The binder covers a largely hydrophobic surface on a type II toxin-antitoxin PemK/MazF family toxin, where the target's C-terminal helix lies beside several strands and their adjoining loops. All complexes described here are computed models, and the binding outcomes drawn from them are predictions, not measurements.

Target sequence: MRRPGDVVLAQVQFTDTFEIKKRPVLILFEEFDNIVVAVITSNTKMKGIPLSKEEGAIQDSVIKLNYIFTISAAMISKTLFHLTSKKKQVVITEIKKRLNGLNIE

Starting binder, an 82-residue helical minibinder: SQAEEILLLFQLLYLLNFLYGLAREGAGSRRSVRRIRRSIARNAQRLMSTPRPSPRDKRQVRRAARSIFRELMAARARAAAQ

Co-folded model of the target and the binder:
Amino acid sequence: MRRPGDVVLAQVQFTDTFEIKKRPVLILFEEFDNIVVAVITSNTKMKGIPLSKEEGAIQDSVIKLNYIFTISAAMISKTLFHLTSKKKQVVITEIKKRLNGLNIE
Amino acid sequence: SQAEEILLLFQLLYLLNFLYGLAREGAGSRRSVRRIRRSIARNAQRLMSTPRPSPRDKRQVRRAARSIFRELMAARARAAAQ
């Protein structure tokens, strides 16, 4: 069963390239008739939350919370792993930081 | 500590990204974008200003998130019709 914190392999189309590729993505939640995911990229030079091979990633990568989109359940190929409790807390903390940025003056 | 708190924070972040995506494409008025952004900020504050938001706070955030989502969907549909 899919849960928030699952990293799944999913078929994803990026609008800028129109290519459909199987990519790891982080499940944030399922609601609004969709599955909401955050991008995971192996380009570790990009800003994001680090995700390591020891945690279950195929290669070192980053979770990008500024690149969020929706997929259908049919696009999910398989579950790769579930984030550790520690990593889930890092994700939650980063979400709070981004939301707090709305009130900085 | 609460799974619902975490889910609601994720929903607010998703709605924020949705809003900025629409604003970048010129969908919706500047006034409506600002209003929705402020609503997201207020509801995020409801969850984050205390270690234990009440069940009432969580219900208010949940209702607000649904309302914002419907409004953003409507704005996207209007932009696509042009």
């Amino acid at each position: 069963m899919r849960r928030p914190g699952d990293v799944v392999l999913a078929q994803v189309q990026f609008t800028d390239t129109f290519e459909i590729k199987k990519r790891p993505v982080l499940i944030l939640f399922e609601e609004f008739d969709n599955i909401v995911v955050a991008v995971i990229t192996s380009n570790t030079k990009m800003k994001g939350i680090p995700l390591s091979k020891e945690e279950g990633a195929i290669q070192d990568s980053v979770i990008k919370l500024n690149y969020i989109f929706t997929i259908s359940a049919a696009m999910i190929s398989k579950t790769l792993f579930h984030l550790t409790s520690k990593k889930k807390q890092v994700v939650i903390t980063e979400i709070k930081k981004r939301l707090n940025g709305l009130n900085i003056e | 500590s609460q799974a619902e708190e975490i889910l609601l924070l994720f929903q607010l972040l998703y709605l924020l990204n949705f809003l900025y995506g629409l604003a970048r494409e010129g969908a919706g008025s500047r006034r409506s974008v600002r209003r929705i952004r402020r609503s997201i900020a207020r509801n995020a504050q409801r969850l984050m200003s205390t270690p234990r938001p009440s069940p009432r706070d969580k219900r208010q955030v949940r209702r607000a998130a649904r309302s914002i989502f419907r409004e953003l969907m409507a704005a996207r549909a209007r932009a696509a019709a042009q």

The binder's first helix supplies most of the interface, reaching from target F29, E31 and F32, across target I68, to I92 through L102 on the target's helix. The binder's second helix covers target L99 and L102, and its third touches target F32. Each mutant is built on and compared with the reference, the best design so far, which at first is the starting binder.

L9F+F69S is predicted to weaken binding. In the reference, binder L9 on the first helix rests against target K96, and binder F69 on the third meets target F32. The mutant has no reliable pose, so its contacts are unknown. Phenylalanine may crowd the first site, or serine may leave the target's ring uncovered. Neither mutation is kept.

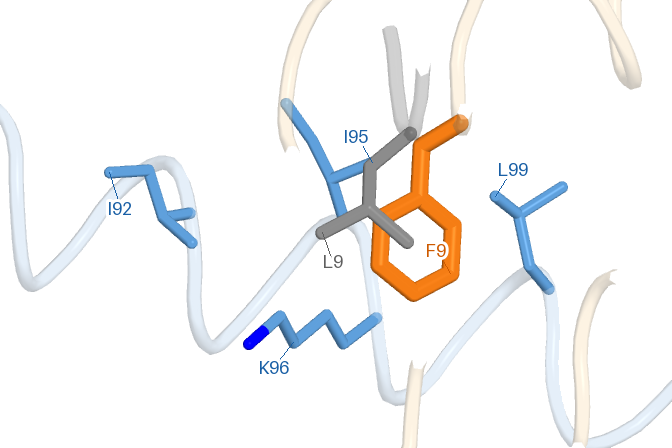
L9F beside target I92, I95, K96 and L99, with the old side chain in gray, the new one in orange and target residues in blue. Throughout, dashed lines are the polar contacts of just the one model drawn; the discussion ignores those that don't recur across predictions.

L12F+A41D scores below the reference and is set aside. Binder L12 and A41 originally touch target L99 and L102, respectively, but the mutant cannot be placed with confidence. A carboxylate next to a leucine is plausibly costly, although the larger ring at position 12 could also be responsible.

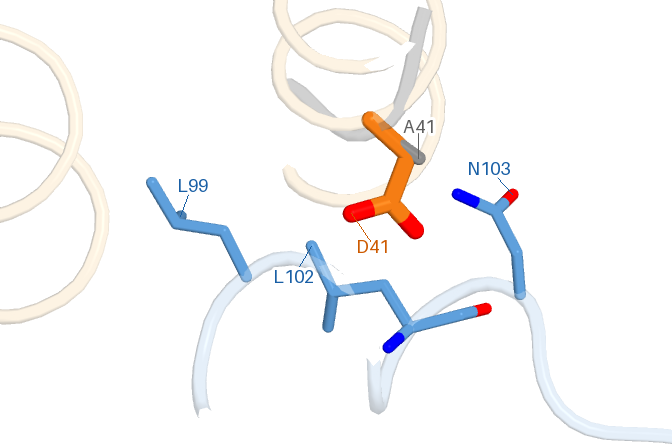
A41D, overlaid on the earlier design's pose, near target L99, L102 and N103.

With L7M+L12V, predicted binding is weaker. The original leucines, both on the binder's first helix, contact target F29 and L99, and no dependable complex emerges for their replacements. Both sites stay hydrophobic, so shape may be the issue: valine, for example, has less reach than leucine and suits a helix less well. The starting binder remains the reference.

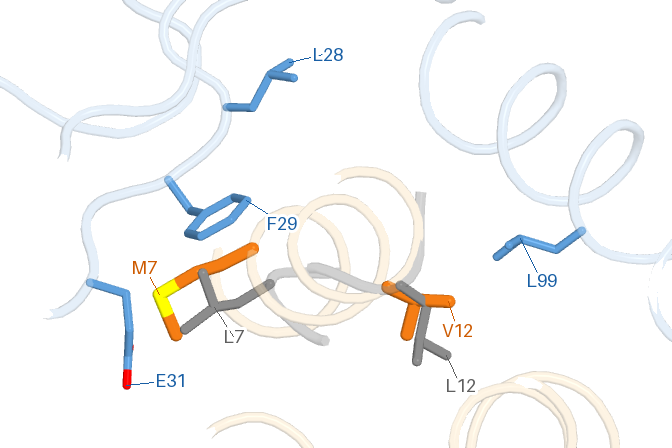
L7M+L12V with target L28, F29, E31 and L99.

F69H is predicted to strengthen binding and becomes the reference. Binder H69 lies against target F32, just as the phenylalanine did, so the contacts do not explain the gain. One possibility is that a smaller, more polar ring better suits a site at the edge of the interface while still offering a flat face to the target.

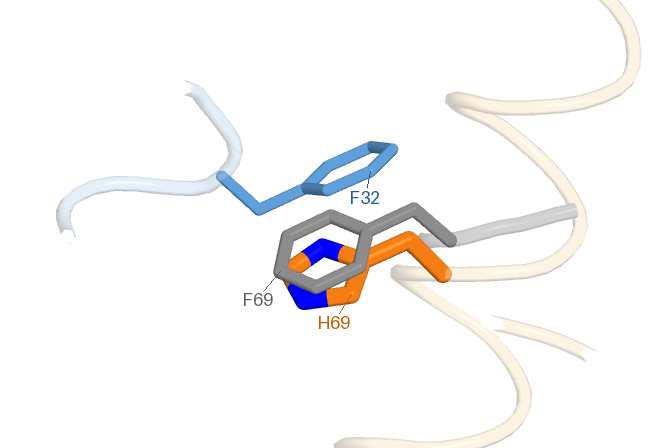
Binder mutation F69H next to target F32.

N17V makes the modelled interaction much weaker and is dropped. Binder N17, on the first helix, sits against target I68, whereas the valine mutant has no trustworthy placement. Although that neighbour is hydrophobic, the site may need an amide able to hydrogen bond with nearby backbone. Valine offers no such group and adds branching close to the helix.

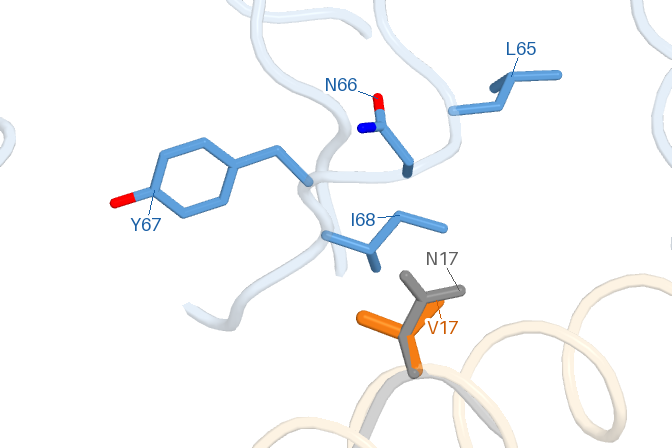
N17V, superimposed on the earlier design's pose, with target L65, N66, Y67 and I68.

A41Y+H69Y is far inferior by the score. In the reference, binder A41 touches target L102 and binder H69 touches target F32; with two tyrosines, the arrangement of the complex is uncertain. Position 41 undergoes the greater increase in size and may push the helices apart, but the effects are not separated. The reference keeps A41 and H69.

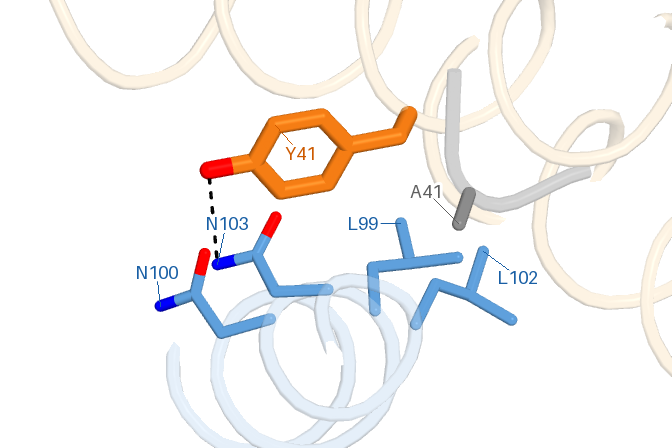
A41Y among target L99, N100, L102 and N103.

Predicted binding is stronger for L7K+L13I, and both mutations are carried forward. Binder K7 retains the leucine's contact with target F29 while adding a salt bridge to target E31 and a hydrogen bond to the backbone of target E30. Lysine seems well matched to this boundary, with its carbon chain along the ring and its charged tip at the acid. Binder I13 preserves contacts with target I68, I95 and R98 and also reaches L99. Either mutation, or both, could supply the gain.

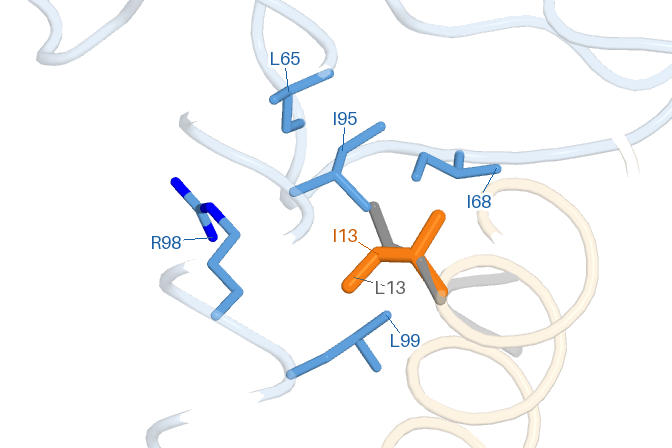
L13I surrounded by target L65, I68, I95, R98 and L99.

K7N+R37I scores far below the new reference and is not retained. Binder K7 had engaged target F29, E30 and E31, while binder R37, on the second helix, lay against target L102. The mutant's pose is too uncertain to read. A short, neutral asparagine cannot form the salt bridge, and isoleucine lacks arginine's reach, so both may contribute.

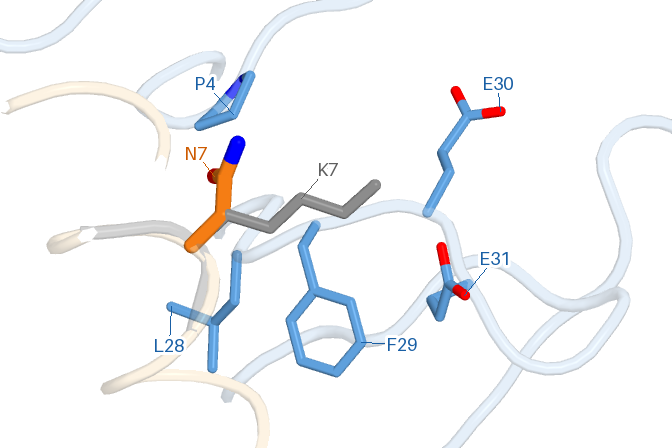
K7N, placed on the earlier design's pose, near target L28, F29, E30 and E31.

I6N is superior by the score and joins the reference. Binder position 6, near the start of the first helix, contacts target I92 both before and after. The new interactions appear farther along, where binder N17 now touches target N66 and hydrogen bonds to the backbone of target L65. This suggests a small change in how the helix sits, and it fits the earlier indication that N17's amide matters.

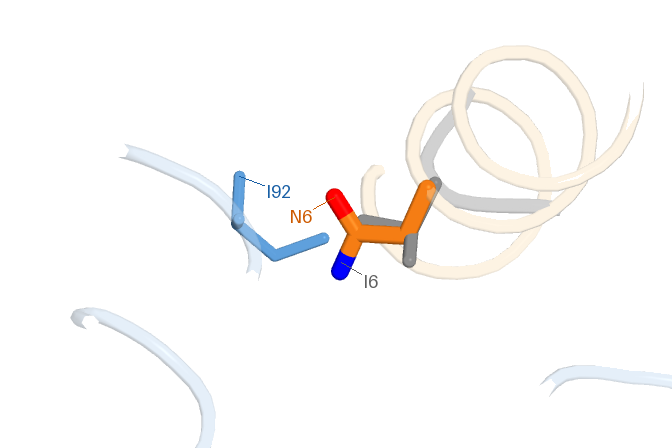
I6N alongside target I92.

For I13L+I40T, predicted binding is much weaker, leaving the reference unchanged. Returning binder position 13 to leucine gives up target L99 but keeps target I68, I95 and R98. Binder T40 still touches target L102, now with a smaller, more polar side chain than isoleucine. Poorer hydrophobic coverage of the target's helix is a plausible cause, though neither mutation is tested alone.

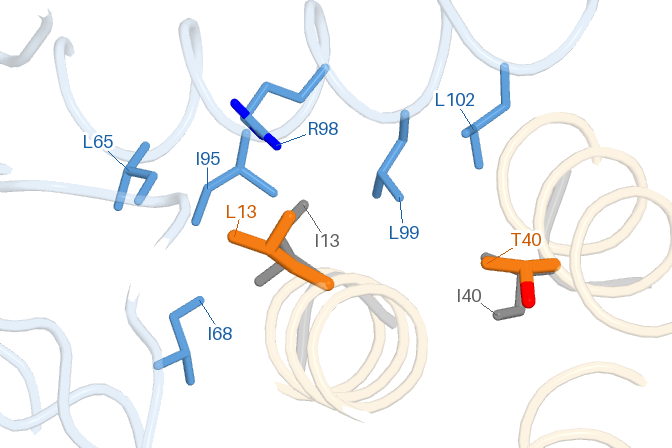
I13L+I40T with target I68, I95, R98, L99 and L102.

The modelled interaction gets stronger with F10M+Q11M, which becomes the reference. Binder M10 keeps the phenylalanine's contacts with target L28, F29 and I92, but not I95. Binder M11 stays against target F29 and F32 and trades glutamine's hydrogen bond to target E31 for simple packing. Elsewhere, binder R66 gains a salt bridge to target E31, and binder K7 and N17 pick up hydrogen bonds to the backbones of target E30 and Y67, respectively. Binder I40 leaves target L102. The flexible methionines may let the surrounding polar groups settle more favorably.

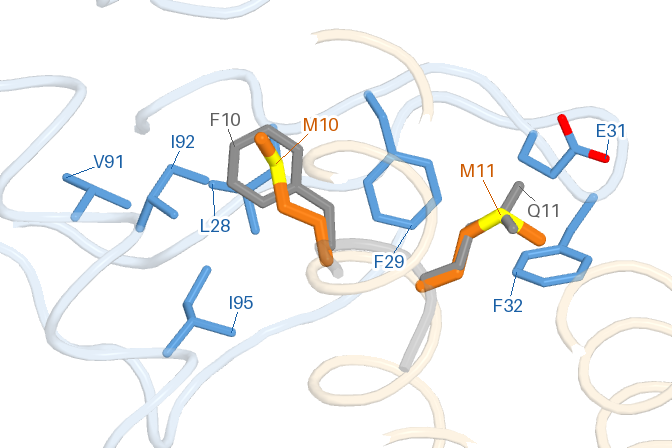
F10M+Q11M facing target L28, F29, E31, F32, I92 and I95.

Y20T leaves predicted binding about the same. Binder Y20, on the first helix, only grazes target L102, and threonine makes no persistent contact. The ring therefore seems to contribute little to the interface. With no clear gain, the reference keeps Y20.

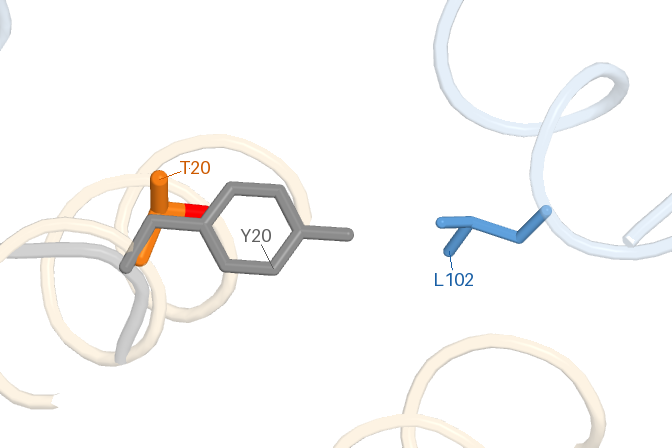
Y20T near target L102.

M10I+A41Y is inferior by the score and is discarded. Binder I10 meets the same target residues as methionine, L28, F29 and I92, while binder Y41 contacts target N100 in place of L102. Binder L9 gains target L99, but binder K7 loses its hydrogen bond to the backbone of target E30. Tyrosine may be too large for alanine's place, although branching at position 10 could matter too.

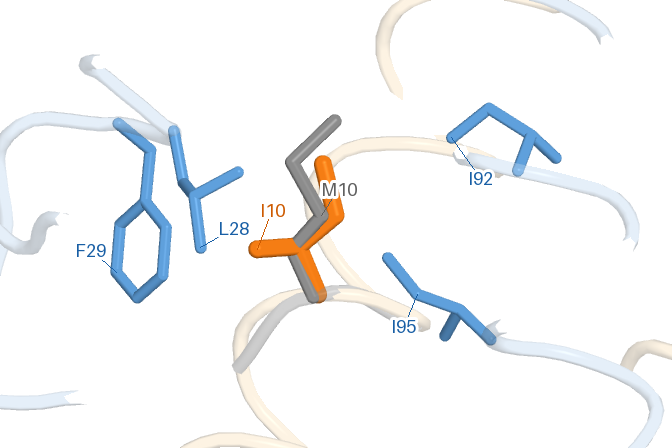
M10I with target L28, F29, I92 and I95.

M10A+I13L scores about level with the reference and is not adopted. Binder A10 keeps only target F29, binder L13 loses target L99, and binder N17 loses its hydrogen bonds to the target backbone. In possible compensation, binder L9 reaches target L99 and binder I40 returns to target L102. That I13L is tolerated here casts suspicion on I40T in the earlier pair, but the different backgrounds prevent a firm conclusion.

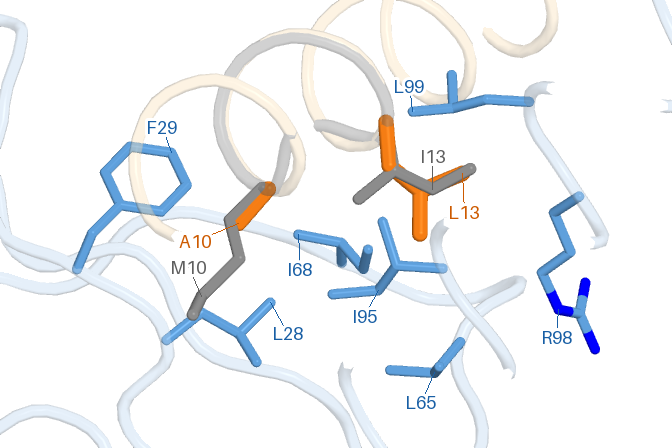
M10A+I13L beside target L28, F29, I68, I95, R98 and L99.

K7R+A41L is predicted to weaken binding, so the reference stands. Binder R7 preserves lysine's contact with target F29, hydrogen bond to target E30 and salt bridge to target E31. Binder L41, however, touches target L99 instead of L102, and binder L16 and R37 also lose L102. Binder L9 gains target L99, and binder Q45 hydrogen bonds to target N100. The uncovering of target L102 suggests that bulk at position 41 is the problem, without excluding an effect of arginine.

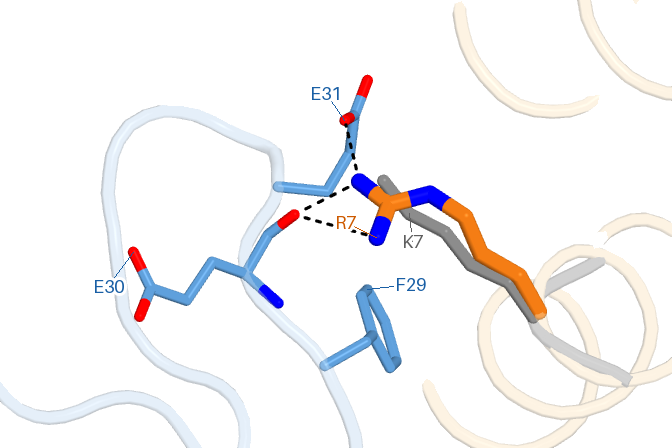
K7R next to target F29, E30 and E31.

With M48V, the modelled interaction is essentially unchanged. Binder M48, on the second helix, spans target K96, L99 and N100, whereas valine reaches only K96. Binder R37 adds a contact with target E105. Either that offsets the loss or methionine's extra reach matters little, and M48 stays.

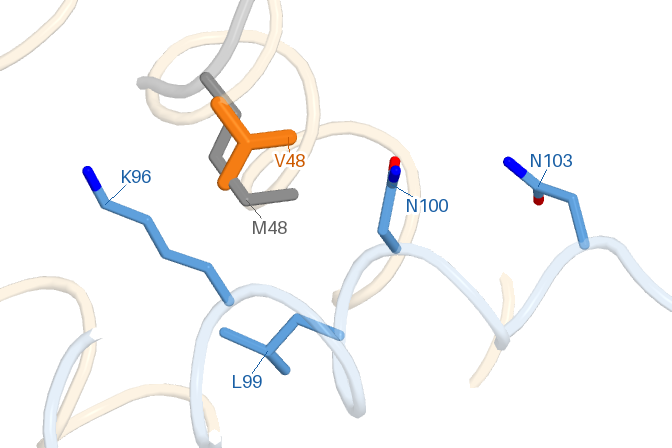
M48V with target K96, L99, N100 and N103.

L12K+L15F scores far below the reference and is rejected. Binder L12 had rested on target L99 and binder L15 had only brushed target F32; the mutant yields no convincing binding geometry. Lysine may bring charge into a hydrophobic contact, or phenylalanine may crowd the target's loop. Every mutant that replaces L12 has weaker predicted binding, though each also carries another mutation.

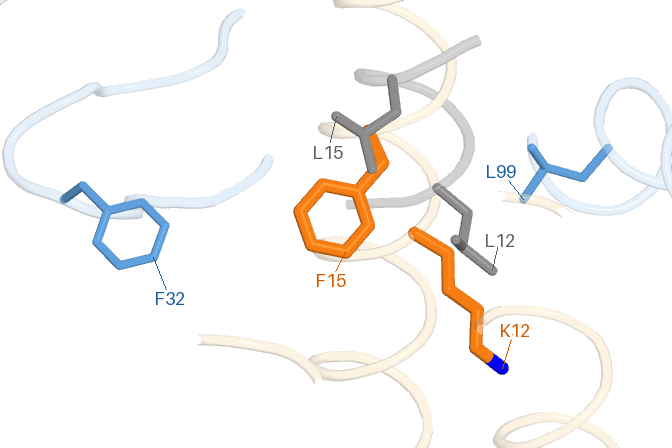
L12K+L15F near target F32 and L99.

The best design overall is the reference established by F10M+Q11M. It carries I6N+L7K+F10M+Q11M+L13I+F69H, has a confidently modelled interface and scores far above the starting binder.

Final sequence: SQAEENKLLMMLIYLLNFLYGLAREGAGSRRSVRRIRRSIARNAQRLMSTPRPSPRDKRQVRRAARSIHRELMAARARAAAQ

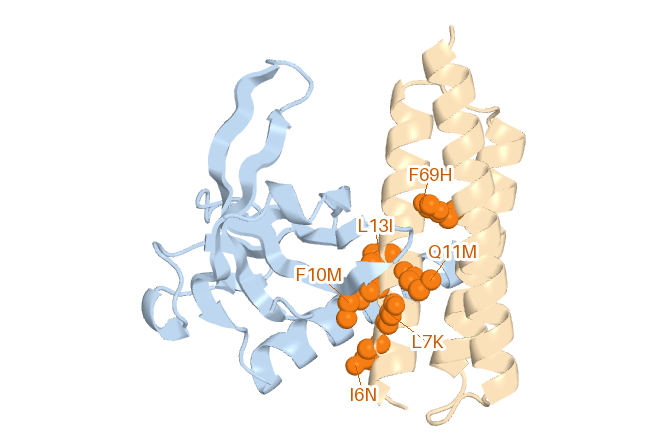
The whole final complex, with the target in pale blue, the binder in pale orange and side chains that differ from the start as orange spheres.

For this target, the predictions favor a first helix with a hydrophobic centre and polar groups on either side. In the centre, binder M11 and Y14 cover target F29 and F32, with the never-varied Y14 extending to target V36, I68, F69 and T70. Binder L12 and I13 meet target L99, and binder L16 meets target L102. On one side, the favored residues are asparagine at binder position 6 and a long, positively charged side chain at position 7, which joins binder R66 in pairing with target E31. On the other, binder N17 offers an amide to the backbone of target L65 and Y67. On the supporting helices, the models prefer a small alanine at position 41 against target L102, and histidine over phenylalanine at position 69 against target F32.

Binder positions 20 and 48 accept smaller side chains with little predicted change, as does position 10 when alanine accompanies I13L. The clearest thing to avoid is exchanging N17's amide for valine. On the less direct evidence of paired mutations, the predictions also argue against bulk or negative charge at binder position 41, replacing L12, threonine at position 40 and removing the charge at position 7.